Reading the mutants of a VH/VL binder against RsbW

Target, the serine/threonine-protein kinase RsbW: MLIRLIVPGEYARVEDLNASLEAVLNRHGMARAIRDDVRLIVEELASNAIDYGGEPAAGTAQHELSVDISIEDGLLHLEFRDTGAPFDPLSAPEPDIDADIRDRAIGGLGVYLIRQLAHRIAYQRIDACNVLRVSLRIPQPESEP
Starting design, VH then VL: VH: QVQLVQSGAEVKKPGSSVKVSCKASGGRSRDLAVSWVRQAPGQGLEWMGWIIIGYDMLNYAQKFQGRVIITADESSNTAYMELNSLKSEDTAVYYCAKIQVFGDPDDPGDEGVALSIWGQGTMVTVSS VL: DIVLTQTPLSLPVSLGDQASISCRSSQSHLDSKGENNFHWYLQKPGQSPKLLIYKISNRFSGVPDRFSGSGSGTDFTLKISRVEAEDLGVYFCSQVIQIFQHTFGAGTKLELK

Backbone model:
Amino acid sequence: MLIRLIVPGEYARVEDLNASLEAVLNRHGMARAIRDDVRLIVEELASNAIDYGGEPAAGTAQHELSVDISIEDGLLHLEFRDTGAPFDPLSAPEPDIDADIRDRAIGGLGVYLIRQLAHRIAYQRIDACNVLRVSLRIPQPESEP
Amino acid sequence: QVQLVQSGAEVKKPGSSVKVSCKASGGRSRDLAVSWVRQAPGQGLEWMGWIIIGYDMLNYAQKFQGRVIITADESSNTAYMELNSLKSEDTAVYYCAKIQVFGDPDDPGDEGVALSIWGQGTMVTVSS
Amino acid sequence: DIVLTQTPLSLPVSLGDQASISCRSSQSHLDSKGENNFHWYLQKPGQSPKLLIYKISNRFSGVPDRFSGSGSGTDFTLKISRVEAEDLGVYFCSQVIQIFQHTFGAGTKLELK
């Protein structure tokens, strides 16, 4: 594990989260392109968690966001967690009964961008957390053919 | 359901600038992305760039890099395209168009993107 | 860069004719998930362009079934089984490159003879 960051689920903390991730990734030699990709992914996932996380259970739960970064076998693995209500950002909105789902206006342009950037992406609800796992290919210097 | 309404026609002198607006009615600003496309009289379509209104994320066509500035105002769901150092060759109808994702996001191999809804167009005439 | 070449540039027809419009790309392009974002747009006289066919062969909502798209690799075709007056206008092929970058063909004008 390269880093684990935990912040309250607030828009102002998302900027702090991204700044910390940027500094750590830069310190570990990650190219600007992959650092920019991580920023986009975190901004989209955090925004979804804040917008759709709902109210915490009565009494005690604080809405928290966490990001784990690890590097393995030329892949950057990002795990994003939030303690909000169940919400799968990879799911399309429920279709109208009379409409063809393929023709629908699909929200989540950010999710589409993440799917285009990601090597793998998966959602799971674990231990009262929404967990989203993304892997990115790390660009490597290549010899000219 | 989303509609794009553009600002009115403009007549400009060479060397000046024009700023065209594109207001989206409906939709969440973070889910609204628009592309700018122009069409000179009797000519085809030329892509200029795109922006996602709710993000600081945009891209410009290389031909227009350095002359075009695309911005957005999230609070009003409005995108703007400003073209500087106008020449007579910039006389065209300028369109904004909504970037739409199609398909089932649970099946990434079945997704696609196209320009689904177009604004009515803004005629910009550059003449001395 | 991808260049789209449409043929013909002008297609005179009579109402009820079958029409066929070709578009050739200078190279094949697939997105990172293997999808070809090749589209057709129709611009009727005095109107904005409208999406007609997306991802080669899928009709957009409200598009009549007399329109069909086909193709693979670098060669794509739009067919109209029986031309109606409302089908007249300019047809553009389009290729999405990278994430949201677009290129367009020069257009094919479908007009009455």

The binder docks against two helical stretches of RsbW and the loop between them. The first stretch, around Asp36 to Asp51, is rich in acid but also offers Leu40. The loop, around Arg102 to Gly108, carries both charges. The second stretch, from Leu109 to about Leu117, mixes greasy residues with Tyr112, Arg115 and Gln116. In the starting model, VH Arg30 pairs with Asp51, VH Met57 sits against Leu40 and Leu113, VH Glu111 pairs with Arg115, and VL Phe100 covers Leu109, Tyr112 and Leu113. Numbering runs sequentially along each chain. Structures and effects on binding alike come from a structure prediction model's view of the interface; nothing here is measured.

Each mutant below is built on the incumbent, the best design at that point.

1. This mutant combines lysine in place of VH Asp31, tyrosine in place of VH Met57 and glutamate in place of VL Ser61. It scores above the incumbent, so all three replacements carry forward. Met57 touches only Leu40 and Leu113; Tyr57 lies against Asp36 and Leu40 and hydrogen-bonds to Asp37. A side chain both aromatic and polar probably suits this mix of grease and acid. Neither Lys31 nor Glu61 holds a steady contact, and the three effects can't be separated.

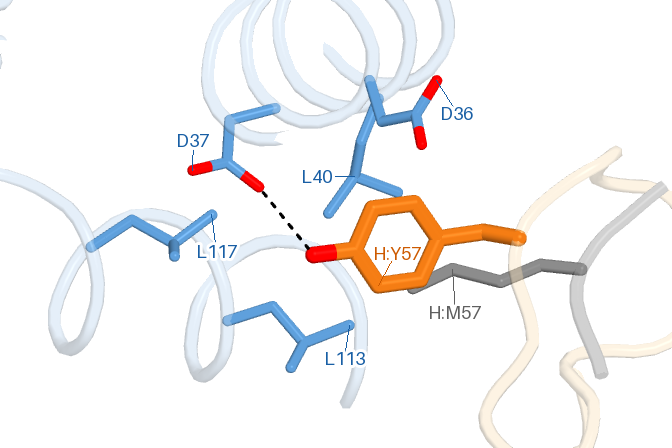
Tyrosine in place of VH Met57, with the old side chain gray, the new one orange and target residues Asp36, Asp37, Leu40, Leu113 and Leu117 blue. The close-ups each come from a single predicted structure, whose polar contacts are dashed; some don't hold up in repeat predictions, and the text doesn't count them.

2. Next come glutamate in place of VH Leu32, phenylalanine in place of VH Tyr57 and tyrosine in place of VL Asp31. Predicted affinity is lower, and the incumbent stays. Phe57 still rests on Leu40 but loses the hydrogen bond to Asp37, as expected without a hydroxyl. VL Tyr31 also gives up Asp31's contact with Gln116. Either loss could contribute.

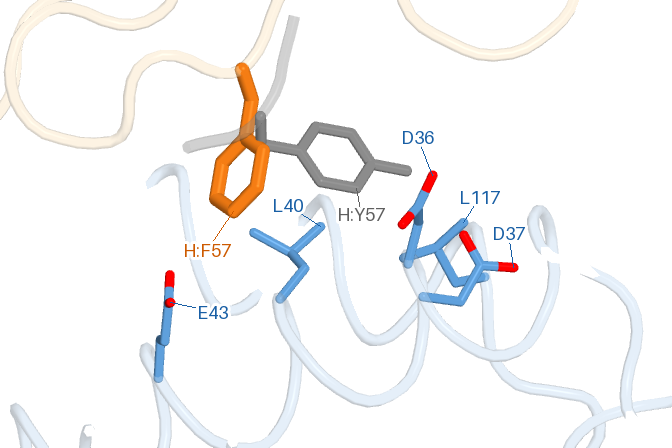
Phenylalanine in place of VH Tyr57, near target residues Asp36, Asp37, Leu40, Glu43 and Leu117.

3. Here phenylalanine again replaces VH Tyr57, alongside leucine in place of VH Ile99 and lysine in place of VL Phe100. The mutant is predicted to be strongly deleterious and is dropped. The Asp37 hydrogen bond goes again. VL Phe100 covers Leu109, Tyr112 and Leu113, whereas Lys100 leaves all three for a salt bridge with Asp37. That new charge pair apparently doesn't repay the lost contacts, though the replacements aren't tested apart.

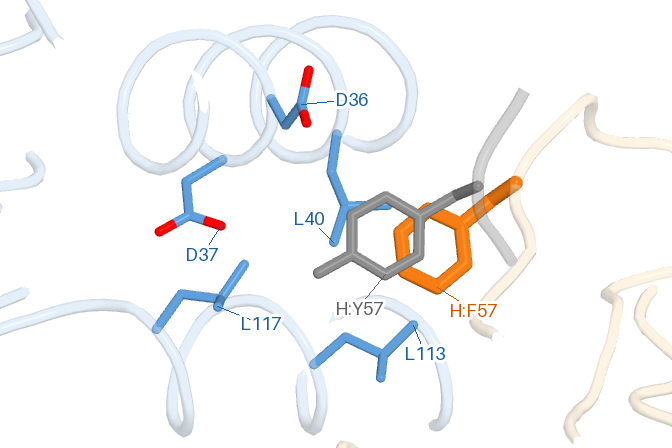
Phenylalanine in place of VH Tyr57, this time with target residues Asp36, Asp37, Leu40, Leu113 and Leu117 drawn.

4. The replacements are lysine for VH Arg28, proline for VH Glu111 and valine for VH Gly112. Together they are predicted to be neutral, so the incumbent remains. Arg28's salt bridge with Asp96 gives way to Lys28 resting on Ile97, with its backbone hydrogen-bonded to Asp98. Pro111 keeps the contact with Tyr112 but cannot keep Glu111's salt bridge with Arg115. New contacts from VH Val2 and Ser29 to Asp96 and Asp98 may offset that loss.

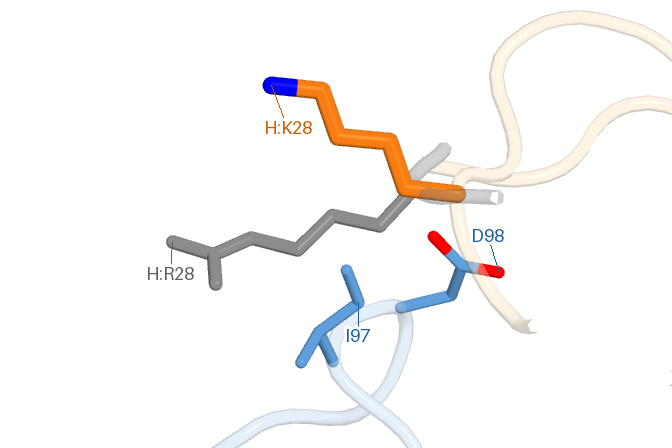
Lysine in place of VH Arg28, with the old binder laid onto the new pose and target residues Ile97 and Asp98 drawn.

5. Aspartate in place of VH Gly103, proline in place of VL Ser32 and glycine in place of VL Phe100 make up this mutant. It scores below the incumbent and goes no further. Gly100 has no side chain to cover Leu109, Tyr112 and Leu113, and Pro32 loses Ser32's hydrogen bond to Gln116. VL Ile99 also leaves Leu113. The likeliest reading is a thinner VL contact, with the share of each replacement unknown.

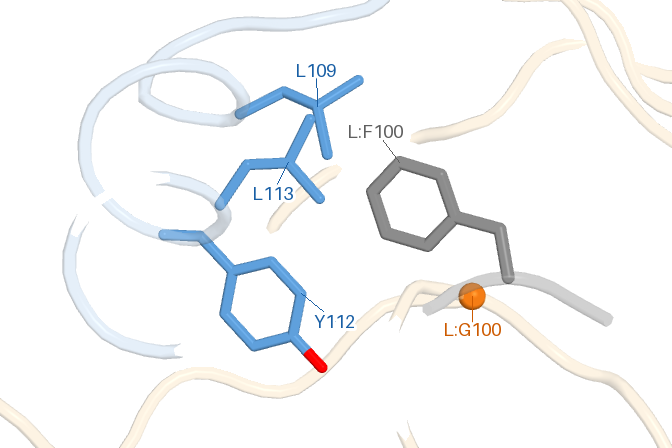
Glycine in place of VL Phe100, near target residues Leu109, Tyr112 and Leu113.

6. Two lysines go in, one for VH Leu58 and one for VL Gln98. Predicted affinity is higher, and both carry forward. Neither position has a steady target contact before or after. The pose shifts: VH Arg28 now reaches Ile97, VH Val101 meets Ala105, and the backbones of VH Gly103 and Asp103 hydrogen-bond, while VH Pro108 leaves Arg115. These contacts don't show why the lysines help.

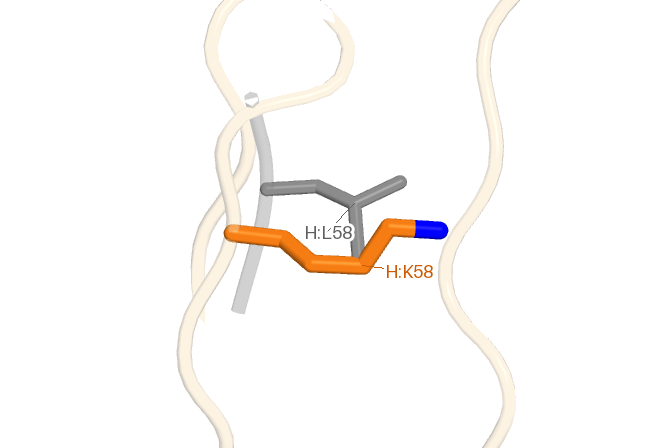
Lysine in place of VH Leu58, where no target residue is close enough to be drawn.

7. Tyrosine in place of VH Gly103, leucine in place of VH Pro108 and tyrosine in place of VL Ser32 come together here. The mutant is predicted to be deleterious, so the incumbent holds. Tyr103 trades Gly103's backbone hydrogen bonds with Asp103 and Arg104 for contact with Pro93 and Ala105. Leu108 drifts off Ile106, and VL Tyr32 loses the hydrogen bonds to Gln116. VH Arg30's salt bridge with Asp51 disappears too. The added bulk may disturb the fit, but no single replacement can be blamed.

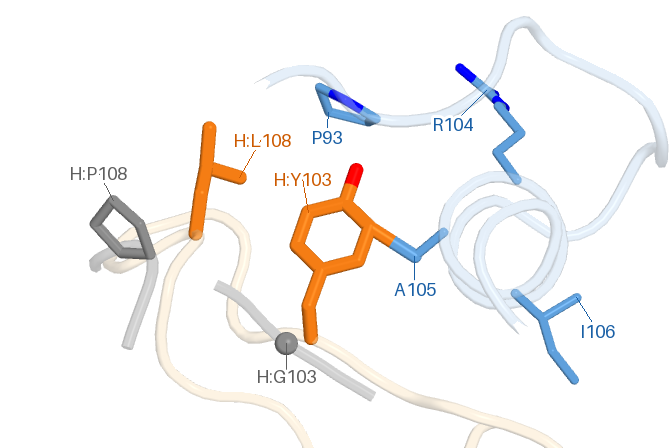
Tyrosine in place of VH Gly103 and leucine in place of VH Pro108, near target residues Pro93, Arg104, Ala105 and Ile106.

8. Glycine replaces both VH Ala33 and VH Asp106. The pair is predicted to be neutral, and the incumbent is kept. Ala33 rests on Leu109, which Gly33 only grazes; Asp106 has no steady contact to lose. The Gly103 backbone bond to Asp103 also vanishes, without visible cost to the prediction.

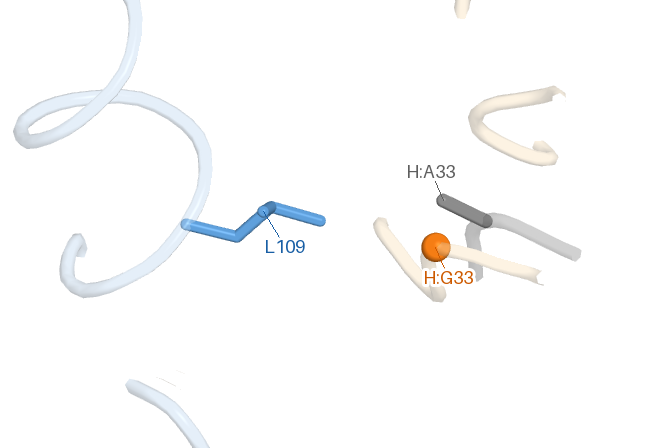
Glycine in place of VH Ala33, near target residue Leu109.

9. This one puts aspartate in place of VH Lys31, methionine in place of VH Tyr57 and glutamine in place of VL Lys98. It scores far below the incumbent and is discarded. Asp31 ends up close to Glu44, where like charges should repel. Met57 keeps Leu40 but loses Asp36 and the hydrogen bond to Asp37. VL position 98 touches nothing either way, so its part is unclear.

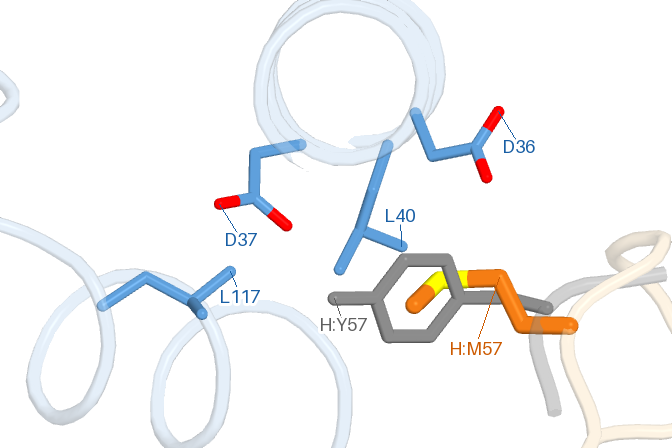
Methionine in place of VH Tyr57, near target residues Asp36, Asp37, Leu40 and Leu117.

10. Isoleucine in place of VH Ala33, tyrosine in place of VH Phe102 and isoleucine in place of VH Gly103 are tried together. Predicted affinity is much lower, and none is kept. Ile33 still meets Leu109, but Tyr102 loses Phe102's contact with Asp103, and Ile103 loses the backbone hydrogen bonds to Asp103 and Arg104. VH Arg30 also parts from Asp51. Extra bulk may be displacing the loop.

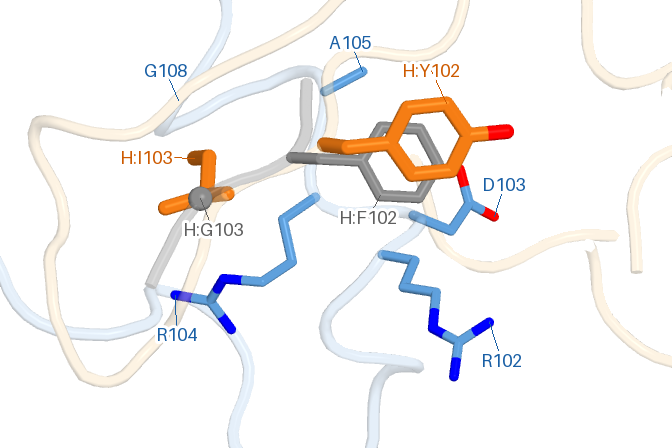
Isoleucine in place of VH Gly103 and tyrosine in place of VH Phe102, near target residues Arg102, Asp103, Arg104, Ala105 and Gly108.

11. Now leucine replaces VH Ala33, methionine VH Gly103 and phenylalanine VH Gly112. The result is predicted to be strongly deleterious, leaving the incumbent in place. Leu33 retains Leu109, yet Met103 only brushes Gly107 in place of the backbone bonds, and Phe112 finds no steady partner. VH Tyr55 also comes off Glu44. Three larger side chains may simply crowd the interface.

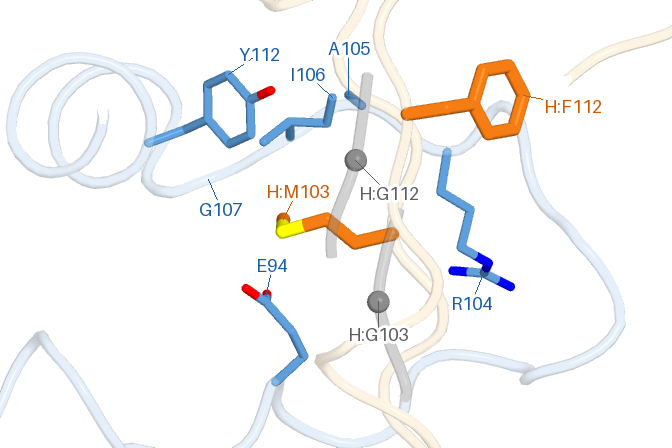
Methionine in place of VH Gly103 and phenylalanine in place of VH Gly112, near target residues Glu94, Arg104, Ala105, Ile106, Gly107 and Tyr112.

12. Arginine in place of VH Tyr57, methionine in place of VH Val101 and glutamine in place of VH Asp104 form this mutant. It scores far below the incumbent and is rejected. Arg57 makes a salt bridge with Asp37 and keeps Leu40, and Met101 holds all of Val101's contacts while adding Gly108. VH Ala33 loses Leu109, but the contacts alone don't explain so large a drop.

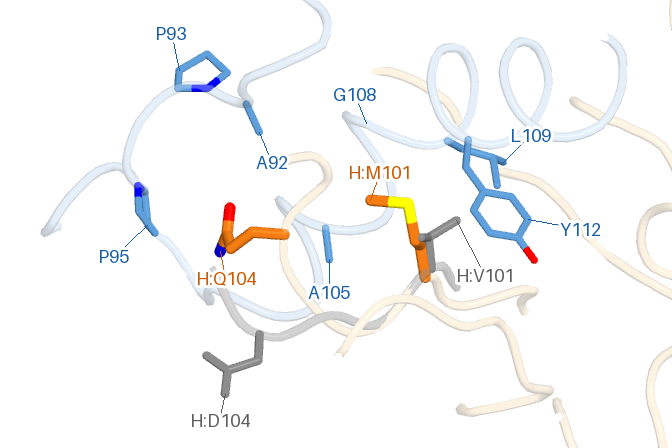
Methionine in place of VH Val101 and glutamine in place of VH Asp104, near target residues Ala92, Pro93, Pro95, Ala105, Gly108, Leu109 and Tyr112.

13. The replacements are tryptophan for VH Pro105, leucine for VH Val113 and alanine for VL Tyr54. Predicted affinity is lower, so the incumbent survives. Trp105 moves to Ala92 and Pro95, Leu113 keeps Tyr112, and Ala54 cannot make Tyr54's hydrogen bond to Asp103. VH Arg30's salt bridge with Asp51 goes as well. Lost polar contacts are a plausible reason, not an isolated one.

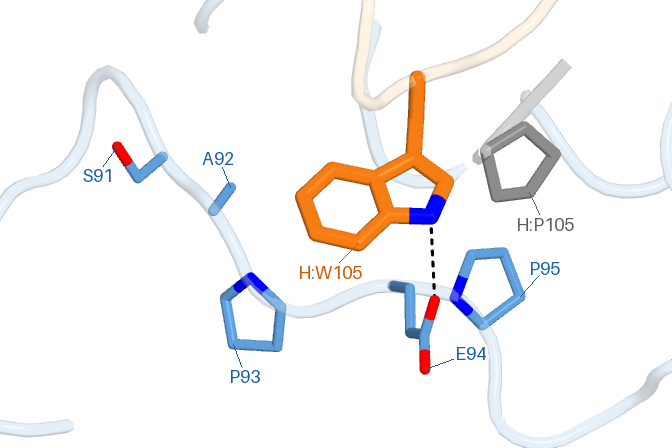
Tryptophan in place of VH Pro105, with the old binder laid onto the new pose and target residues Ser91, Ala92, Pro93, Glu94 and Pro95 drawn.

14. Finally, asparagine replaces VH Ser29, glycine VH Ala33 and leucine VL Phe100. The mutant scores above the incumbent, and all three replacements are adopted. Asn29 drops Ser29's hydrogen bond to Asp96, and Gly33 only grazes Leu109. VL Leu100 keeps Leu113 but leaves Leu109 and Tyr112, while VH Ile99 now covers Leu109. A smaller side chain that is still greasy may suit the VL spot, though the gain belongs to the set.

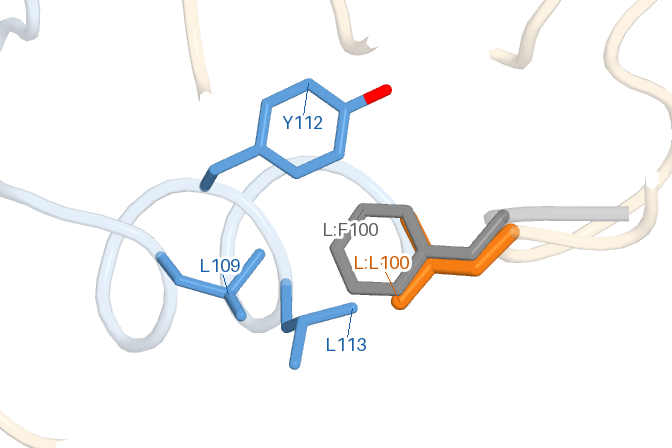
Leucine in place of VL Phe100, near target residues Leu109, Tyr112 and Leu113.

The last mutant is the overall best, and its predicted affinity is far higher than the starting design's.

Final design, VH then VL: VH: QVQLVQSGAEVKKPGSSVKVSCKASGGRNRKLGVSWVRQAPGQGLEWMGWIIIGYDYKNYAQKFQGRVIITADESSNTAYMELNSLKSEDTAVYYCAKIQVFGDPDDPGDEGVALSIWGQGTMVTVSS VL: DIVLTQTPLSLPVSLGDQASISCRSSQSHLDSKGENNFHWYLQKPGQSPKLLIYKISNRFEGVPDRFSGSGSGTDFTLKISRVEAEDLGVYFCSQVIKILQHTFGAGTKLELK

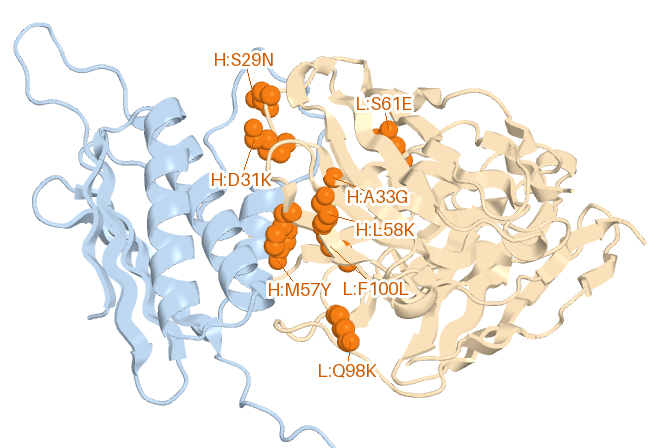
The whole final complex, with the target pale blue, the binder pale orange and the side chains that differ from the start shown as orange spheres.

What does this target want from a binder? At VH 57, the predictions favor tyrosine, which meets Leu40 and Asp36 and hydrogen-bonds to Asp37. Phenylalanine, methionine and arginine all appear there in weaker mutants, always with other replacements. Nearby, VH Arg30 pairs with Asp51 and VH Tyr55 hydrogen-bonds to Glu44, so basic or hydrogen-bonding side chains suit this acidic helix. Avoid acid at VH 31, close to Glu44.

Leu109, Tyr112 and Leu113 want modest greasy side chains: VH Ile52, Ile99, Val101 and Val113, plus VL Leu100. At VL 100, lysine and glycine both sit in weaker mutants. VH Glu111 pairs with Arg115, but the neutral proline mutant suggests that bridge is replaceable.

On the VL side, keep small polar residues at Asp31 and Ser32 for Gln116; tyrosine at either, or proline at 32, goes with a lower prediction. At VH 103, stay with glycine: every larger residue tried there sits in a weaker mutant, even though its backbone bond proves dispensable. VH 33 tolerates glycine, while isoleucine and leucine appear only in much weaker company. The lysines at VH 58 and VL 98 are worth keeping, for reasons the contacts don't reveal.